# Reading an Acidic, Greasy Groove: Single Mutations in a Nanobody Against a DUF433 Protein

Let's start with the chemical problem. Our target is a bacterial DUF433 domain-containing protein, and the site of interest asks for two things at once. Its helices carry a cluster of acids: Asp55, Glu58, Glu65, Glu68 and Asp69. Between and beside them lie greasy or aromatic residues: Leu37, Pro49, Tyr56, Phe70 and Pro71. His61 sits in a loop at this same surface. A binder has to satisfy the charges without giving up the oily contacts next door.

Target sequence: MAARSAAGPSLHDLASLVPEVRTVSSRAVIHSDPEILGGTPVFVGTRVPAQALIDYFEGGHSLVEFLEDFPSVKREQAIAALELAKEALLSGATASR

The binder is a nanobody, a single antibody domain that reaches its target mainly through three loops, CDR1, CDR2 and CDR3. Residues are numbered sequentially along each chain as shown.

Starting nanobody: QVQLVEYGGGSVQAGGYLRLSCVASGSIFSLPAMGWYRQAPGKERELVASIKIMGKTDYADSVKGRFTISRDNAKNTVYLQMNSLKPEDTAVYYCAARSMTSRTFNYWGQGTQVTVSS

This is the structural model for those sequences.
């Protein structure tokens, strides 16, 4: 199950194992299948490219507008993808220091 | 890059009908919005109809009830059924599309002539 509400306490458990599974990254948010859009990463259970969410923001559109245009994507999936992107950005900036 | 090619233009008498189609190539994704604009000699280009990926439509007041826009997302193709045509509908009709990274229509076809005789 995608990490609909899973952000919080997993981080604390990670004092030992950081973090409690990036559940959103491995099983419930985004995957690639050669039979779906040539292997382009999509939201699980959909044919909607994960990049579409970021492209919409780049184009000045809102999350609400994205979800209206791509109703097969659940709000929780979109939020989970944004959390993955945030983590990647923050880790990448720290690593490049 | 996305390329748009229009089909179906031509000449008809007033009261007649035409069906335009426009095929988008160069994108494996369905485009968030597609539509039709037209430009008559001496006039500014105007929106005729648009349709979003989930089917929401918008029409110019001058064509409501006479024109119907539709799309086939699998083929990235948009259609304009034009009924009850009037001489005032004479124009070059341009297919347009919007990419996900744009707020406005940013891809345009070369246009197809529609001529409606009295």
């Amino acid at each position: 199950m995608a990490a609909r509400s899973a952000a919080g306490p997993s981080l604390h458990d990670l004092a030992s194992l950081v973090p409690e599974v990036r559940t959103v990254s491995s099983r419930a948010v985004i995957h690639s299948d050669p039979e779906i859009l040539g292997g382009t990463p999509v939201f699980v259970g959909t044919r909607v490219p994960a990049q579409a969410l970021i492209d919409y923001f780049e184009g000045g559109h809102s999350l609400v507008e994205f979800l209206e245009d791509f109703p097969s994507v659940k709000r929780e999936q979109a939020i989970a993808a944004l959390e993955l992107a945030k983590e990647a950005l923050l880790s990448g900036a720290t690593a490049s220091r | 890059q996305v390329q748009l090619v229009e089909y179906g233009g031509g000449s008809v008498q007033a009261g007649g009908y035409l069906r335009l189609s426009c095929v988008a190539s160069g994108s494996i994704f369905s485009l968030p919005a597609m539509g039709w604009y037209r430009q008559a000699p001496g006039k500014e280009r105007e929106l005729v109809a648009s349709i979003k990926i989930m089917g929401k439509t918008d029409y110019a007041d001058s064509v409501k009830g006479r024109f119907t826009i539709s799309r086939d997302n699998a083929k990235n193709t948009v259609y304009l059924q034009m009924n009850s045509l009037k001489p005032e509908d004479t124009a070059v009709y341009y297919c347009a599309a919007r990419s996900m990274t744009s707020r406005t229509f940013n891809y345009w076809g070369q246009g197809t002539q529609v001529t409606v005789s009295s």

In the starting model, CDR1 places Phe29 against target Leu37 and Pro49, and Pro32 against Tyr56. In CDR2, Lys52 forms a salt bridge with Asp69, while Ile53 and Met54 cover Asp69, Phe70 and Pro71. CDR3 brings Arg98 to His61 and Met100 into a pocket of Ala52, Tyr56 and Phe70, with Thr101, Ser102 and Arg103 alongside.

All structures and binding effects here are computed, not measured; they are plausible, but they remain predictions.

Each mutant is compared with the template, meaning the best-ranked design so far. At first, that is the starting nanobody.

## F29N

We begin in CDR1, with the aromatic Phe29 replaced by the small, polar Asn. This mutant ranks worse than the template. In the template, Phe29 rests on target Leu37 and Pro49, two nonpolar residues. The Asn mutant has no reliably modelled placement, so we can't say what its new side chain touches. A likely reason for the drop is that a polar amide is a poor substitute for an aromatic ring on a greasy patch. Phe29 stays.

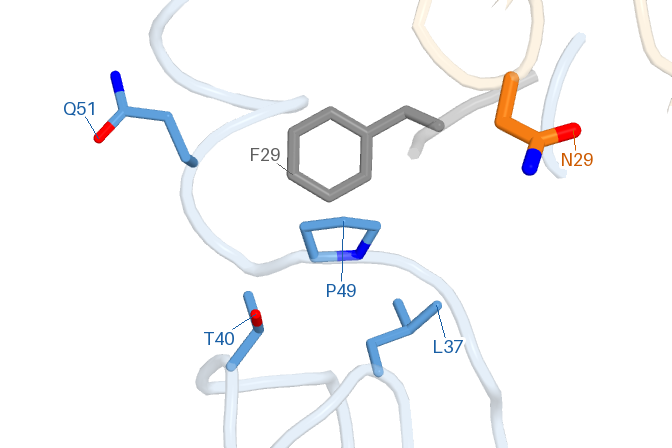
Close-up of F29N, with the old side chain in gray, the new one in orange and target residues Leu37, Thr40, Pro49 and Gln51 in blue. Throughout, dashed lines are the polar contacts of just the one model drawn; the description keeps to bonds found in a majority of the models.

## T101I

Now to CDR3, where Thr101 lies against target Asp55. Changing it to Ile is expected to hurt binding. The listed contact is the same before and after: Ile101 still leans on Asp55. What changes is the character of the side chain, from one with a hydroxyl to one that is purely hydrocarbon. Perhaps an oily group next to an acid gains little, though the contacts alone don't settle it. The template is unchanged.

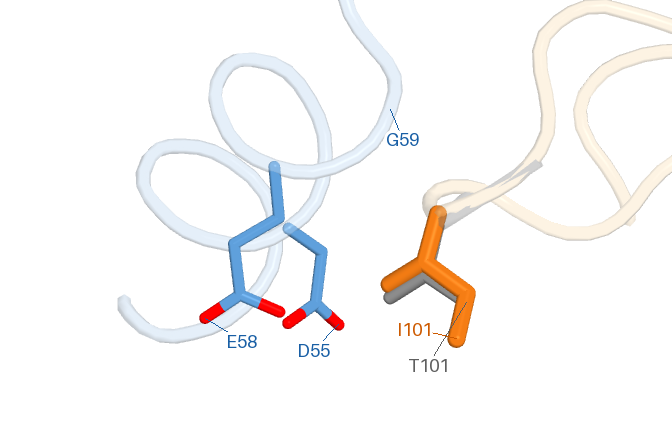
Close-up of T101I, with target residues Asp55, Glu58 and Gly59 drawn.

## R103Y

Two positions along, Arg103 sits against target Gly60, and here it becomes Tyr. The modelled interaction gets much weaker. The mutant's pose is too uncertain to tell us where the Tyr goes. One plausible factor is the loss of a positive charge near an acidic surface, but the template shows no salt bridge from Arg103, so that remains a suggestion. Arg103 is kept.

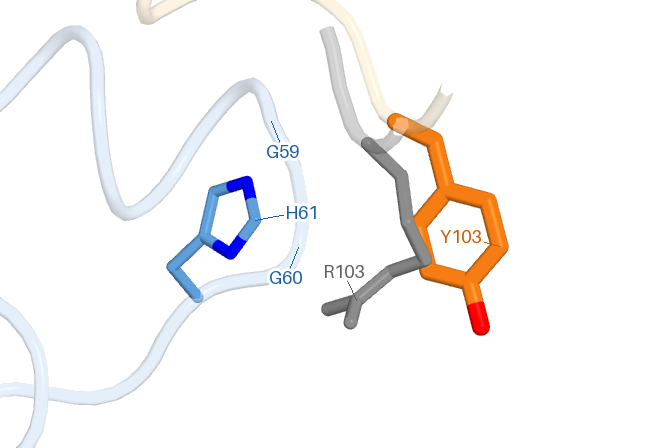
Close-up of R103Y, with target residues Gly59, Gly60 and His61 drawn.

## I53F

In CDR2, Ile53 covers target Asp69 and Phe70. Phe in its place looks like a fair trade on paper, since it offers an aromatic ring to another aromatic. Yet this mutant ranks far worse. No dependable placement emerges for Phe53, so its contacts can't be compared directly. The simplest inference is size: the larger ring may not fit where the Ile does. We go on with Ile53.

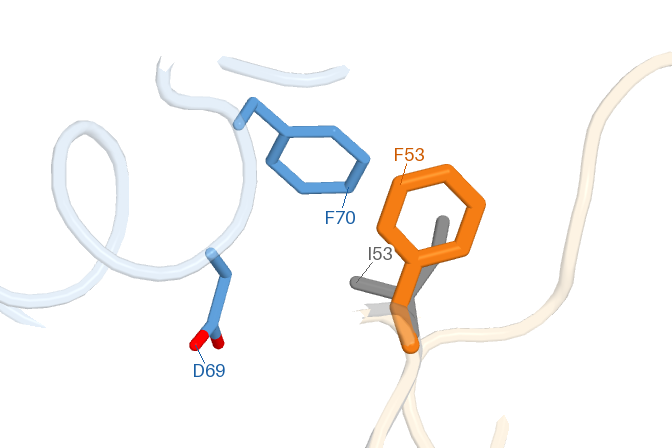
Close-up of I53F, with target residues Asp69 and Phe70 drawn.

## I28F

Back in CDR1, Ile28 only grazes target Leu37 and Thr40 at the edge of the interface. Swapping it for Phe leaves the predicted binding about level with the template. The model does show a change, because Phe28 now settles properly against Leu37. That extra greasy contact apparently buys no clear advantage, and the contacts don't explain why. With no gain to carry forward, the template keeps Ile28.

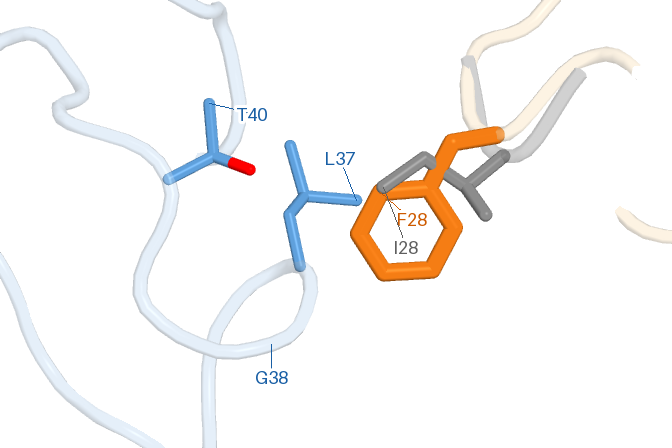
Close-up of I28F, with target residues Leu37, Gly38 and Thr40 drawn.

## K52L

Next comes a test of charge. Lys52, in CDR2, forms a salt bridge with target Asp69, and this mutation makes it Leu. It is expected to hurt binding badly. Leu is hydrophobic and uncharged, so it can't form that salt bridge, and no trustworthy pose shows a replacement contact. Losing the charge pairing beside an acid is the likely cost. Lys52 remains in the template.

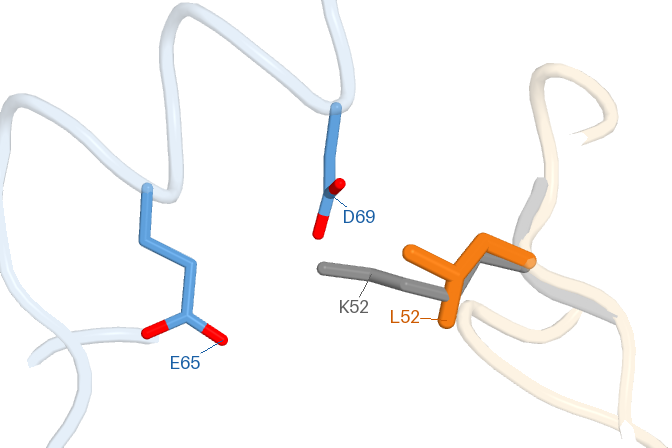
Close-up of K52L, with the mutant laid onto the earlier design's pose and target residues Glu65 and Asp69 drawn.

## R98S

Arg98, in CDR3, hydrogen-bonds to target His61. Replaced by Ser, it leaves a mutant that ranks far worse than the template. Ser can still hydrogen-bond in principle, but it is much shorter and has no charge. The model gives no confident view of where it ends up. Lost reach is a reasonable inference, and the template holds on to its Arg.

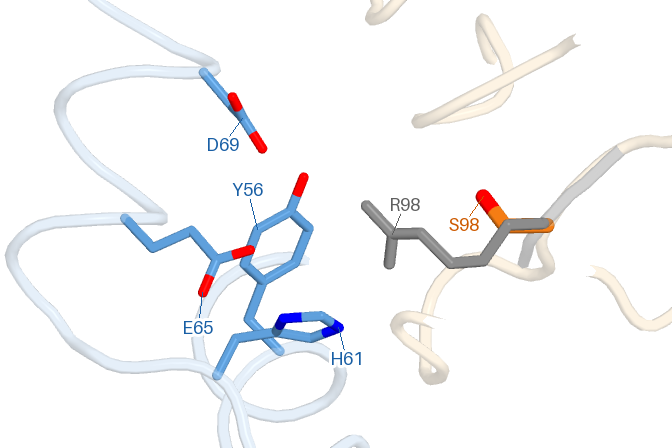
Close-up of R98S, with the mutant laid onto the earlier design's pose and target residues Tyr56, His61, Glu65 and Asp69 drawn.

## R98Y

Suppose the same position gets a large side chain instead. Tyr98 has bulk, an aromatic ring and a hydroxyl, but the modelled interaction again gets far weaker. The hydrogen bond from Arg98 to target His61 is the contact at stake, and the mutant's placement is too unsure to show whether Tyr replaces it. Size plus a polar group is evidently not enough here; the missing positive charge may matter. Arg98 stays put.

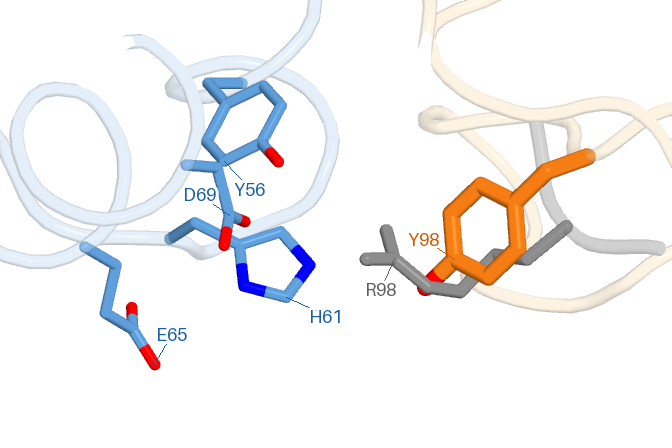
Close-up of R98Y, with target residues Tyr56, His61, Glu65 and Asp69 drawn.

## R98K

Lys keeps the positive charge, which makes it the gentlest change yet at this position. It still ranks worse, though the fall is not as steep as with Ser or Tyr. Lys98 finds no stable partner on the target, so the hydrogen bond to His61 is gone. Elsewhere, binder Arg103 picks up a salt bridge with target Glu65, which doesn't make up the difference. Charge alone, then, seems not to replace what Arg does at 98, and the template is still the starting nanobody.

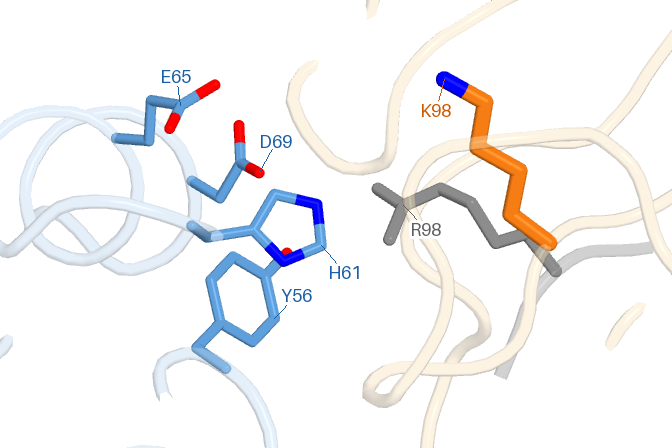
Close-up of R98K, with target residues Tyr56, His61, Glu65 and Asp69 drawn.

## S102A

Ser102, in CDR3, meets target His61 through a hydrogen bond made by its backbone, not its side chain. Trimming the side chain to Ala ranks better than the template. The backbone hydrogen bond to His61 survives intact, as we'd expect when only the side chain changes. Possibly the Ser hydroxyl was a polar group with no useful partner at the interface, though the contacts don't prove it. Ala102 is carried forward, and the template now contains S102A.

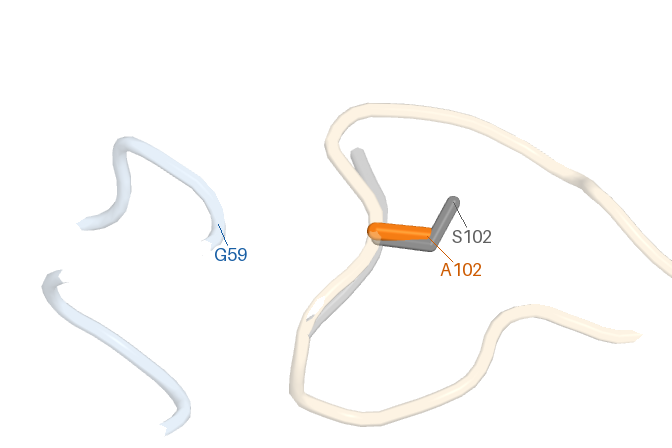
Close-up of S102A, with target residue Gly59 drawn.

## I53Y

With Ala102 in place, we return to CDR2 and turn Ile53 into Tyr. This mutant ranks far worse than the new template. Where Ile53 covers target Asp69 and Phe70, Tyr53 makes only marginal contact with Phe70. The disturbance spreads: Phe29 loses Leu37, Met54 loses Asp69, and Arg98 no longer packs against His61. As with Phe at this position, a bulky aromatic may simply be too large for the space. Ile53 is retained.

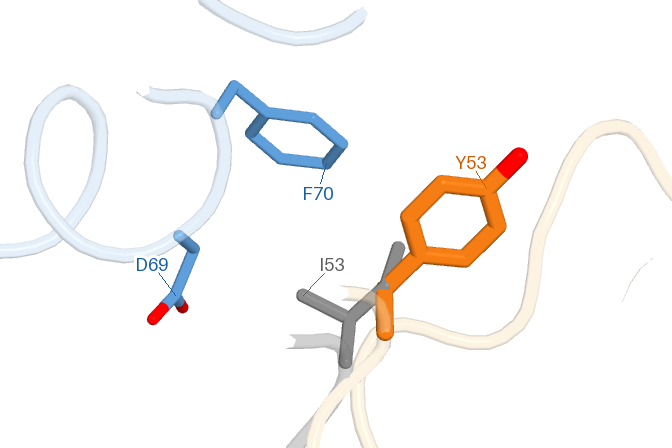
Close-up of I53Y, with target residues Asp69 and Phe70 drawn.

## T101R

Position 101 comes up again, this time with a long, positively charged side chain. T101R is expected to help, ranking better than the template. Thr101 touches only target Asp55; Arg101 keeps that contact, extends to Glu58 and forms a salt bridge with it. Opposite charges meeting on an acidic helix offer a natural explanation. The template now carries both S102A and T101R.

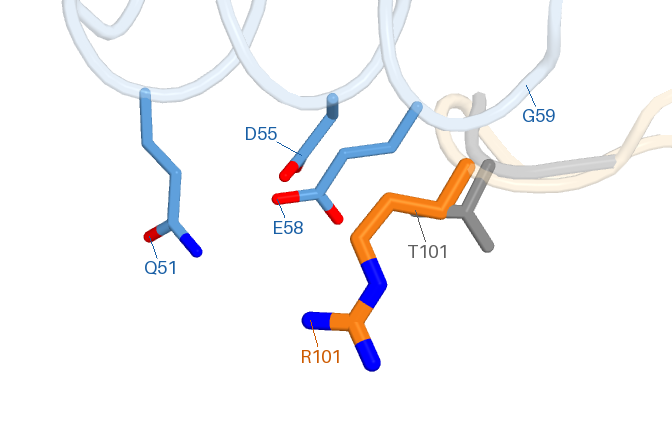
Close-up of T101R, with target residues Gln51, Asp55, Glu58 and Gly59 drawn.

## K52D

In the current template, Lys52 bridges to two target acids, Glu65 and Asp69. Changing it to Asp reverses its charge, and the predicted binding falls sharply. No firm pose is available for the mutant, but the chemistry is plain enough: a negative side chain facing two negative residues should be repelled where Lys is attracted. Lys52 stays in the template.

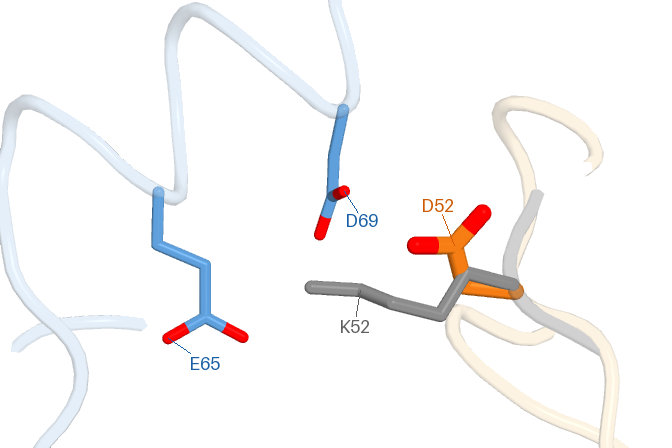
Close-up of K52D, with the mutant laid onto the earlier design's pose and target residues Glu65 and Asp69 drawn.

## M54Y

Met54, in CDR2, lies against target Asp69 and Pro71. As Tyr, it ranks worse than the template, even though it keeps both contacts and adds Phe70. The neighbours shift too. Arg98 gains a hydrogen bond to Tyr56 and a salt bridge with Asp69, but it stops packing on His61; Lys52 loses its bridge to Glu65, and Ile53 comes off Asp69. It may be that the bulkier ring disturbs an arrangement that already works. Met54 is kept.

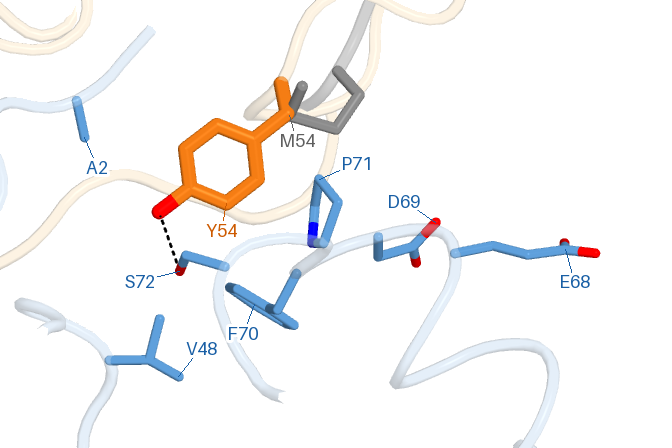
Close-up of M54Y, with target residues Ala2, Val48, Glu68, Asp69, Phe70, Pro71 and Ser72 drawn.

## A102R

Would a second new Arg, right beside Arg101, add to the charge pairing? A102R ranks worse. The backbone hydrogen bond from position 102 to target His61 persists, but the new side chain brings no listed contact of its own. Arg103 gains a salt bridge with Glu65 and a hydrogen bond to the backbone of Gly60, while Lys52 loses its bridge to Glu65 and Arg98 its packing on His61. One reading is that the added bulk and charge mostly reshuffle existing partners. Ala102 remains.

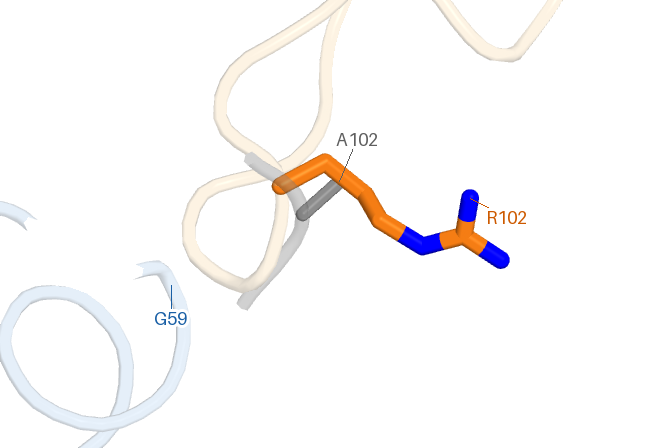
Close-up of A102R, with target residue Gly59 drawn.

## R98L

Finally, Arg98 becomes Leu, which has neither charge nor hydrogen-bonding groups in its side chain. The modelled interaction gets far weaker. In the template, Arg98 both hydrogen-bonds to and packs on target His61; Leu98 holds no lasting contact with the target. Lys52 also loses its bridge to Glu65, and a new hydrogen bond from Arg103 to the backbone of Gly60 doesn't compensate. The likely cause is the loss of Arg's polar, charged group. The template stands.

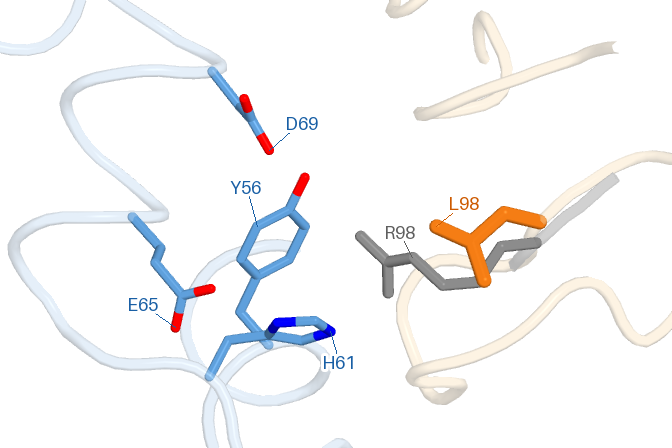
Close-up of R98L, with target residues Tyr56, His61, Glu65 and Asp69 drawn.

## The design that comes out on top

The best-ranked design is the starting nanobody with two mutations, T101R and S102A. It ranks far better than the start, and its modelled interface carries moderate confidence.

Final nanobody: QVQLVEYGGGSVQAGGYLRLSCVASGSIFSLPAMGWYRQAPGKERELVASIKIMGKTDYADSVKGRFTISRDNAKNTVYLQMNSLKPEDTAVYYCAARSMRARTFNYWGQGTQVTVSS

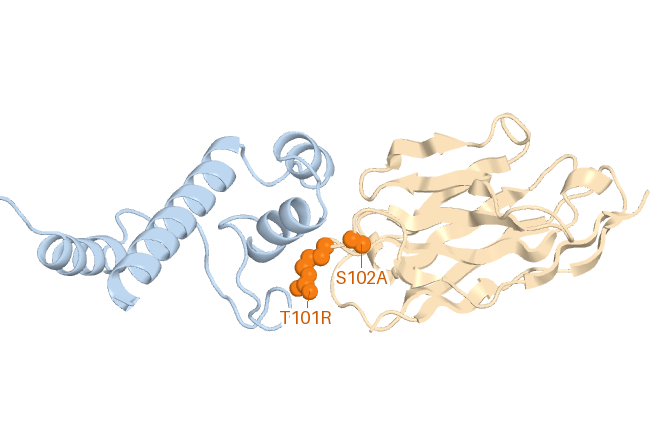
The whole final complex, with the target in pale blue, the binder in pale orange and the side chains that differ from the start as orange spheres.

## What this target wants from a binder

The predictions favor positive charge placed exactly where the target's acids can use it. At position 52, that means Lys, facing Glu65 and Asp69: both a neutral and a negative replacement rank far worse. At 101, Arg reaches Glu58 and improves on Thr, whereas the greasy Ile does not.

Position 98 is more particular. Arg meets His61, and Ser, Tyr, Lys and Leu all rank lower. Lys falls least steeply, so charge may help, but it doesn't appear sufficient.

The greasy positions call for the right size as well as the right polarity. Phe29 suits Leu37 and Pro49 better than a polar Asn does. Ile53 and Met54 serve the surface around Asp69, Phe70 and Pro71, and the larger aromatics tried there all rank worse, even when, as with Tyr54, contacts are added. Pro32 and Met100 also contribute contacts, but they are never varied, so their importance is untested.

At 102, small is favored: the backbone meets His61, Ala ranks above Ser, and Arg ranks below Ala. Arg103 is best left alone on the evidence of one substitution, while position 28 seems tolerant.

What to avoid, then, is negative charge facing the acids, extra bulk in CDR2, and the assumption that more contacts mean better binding. For this site, the predictions favor a few well-placed charges around a snug, greasy core.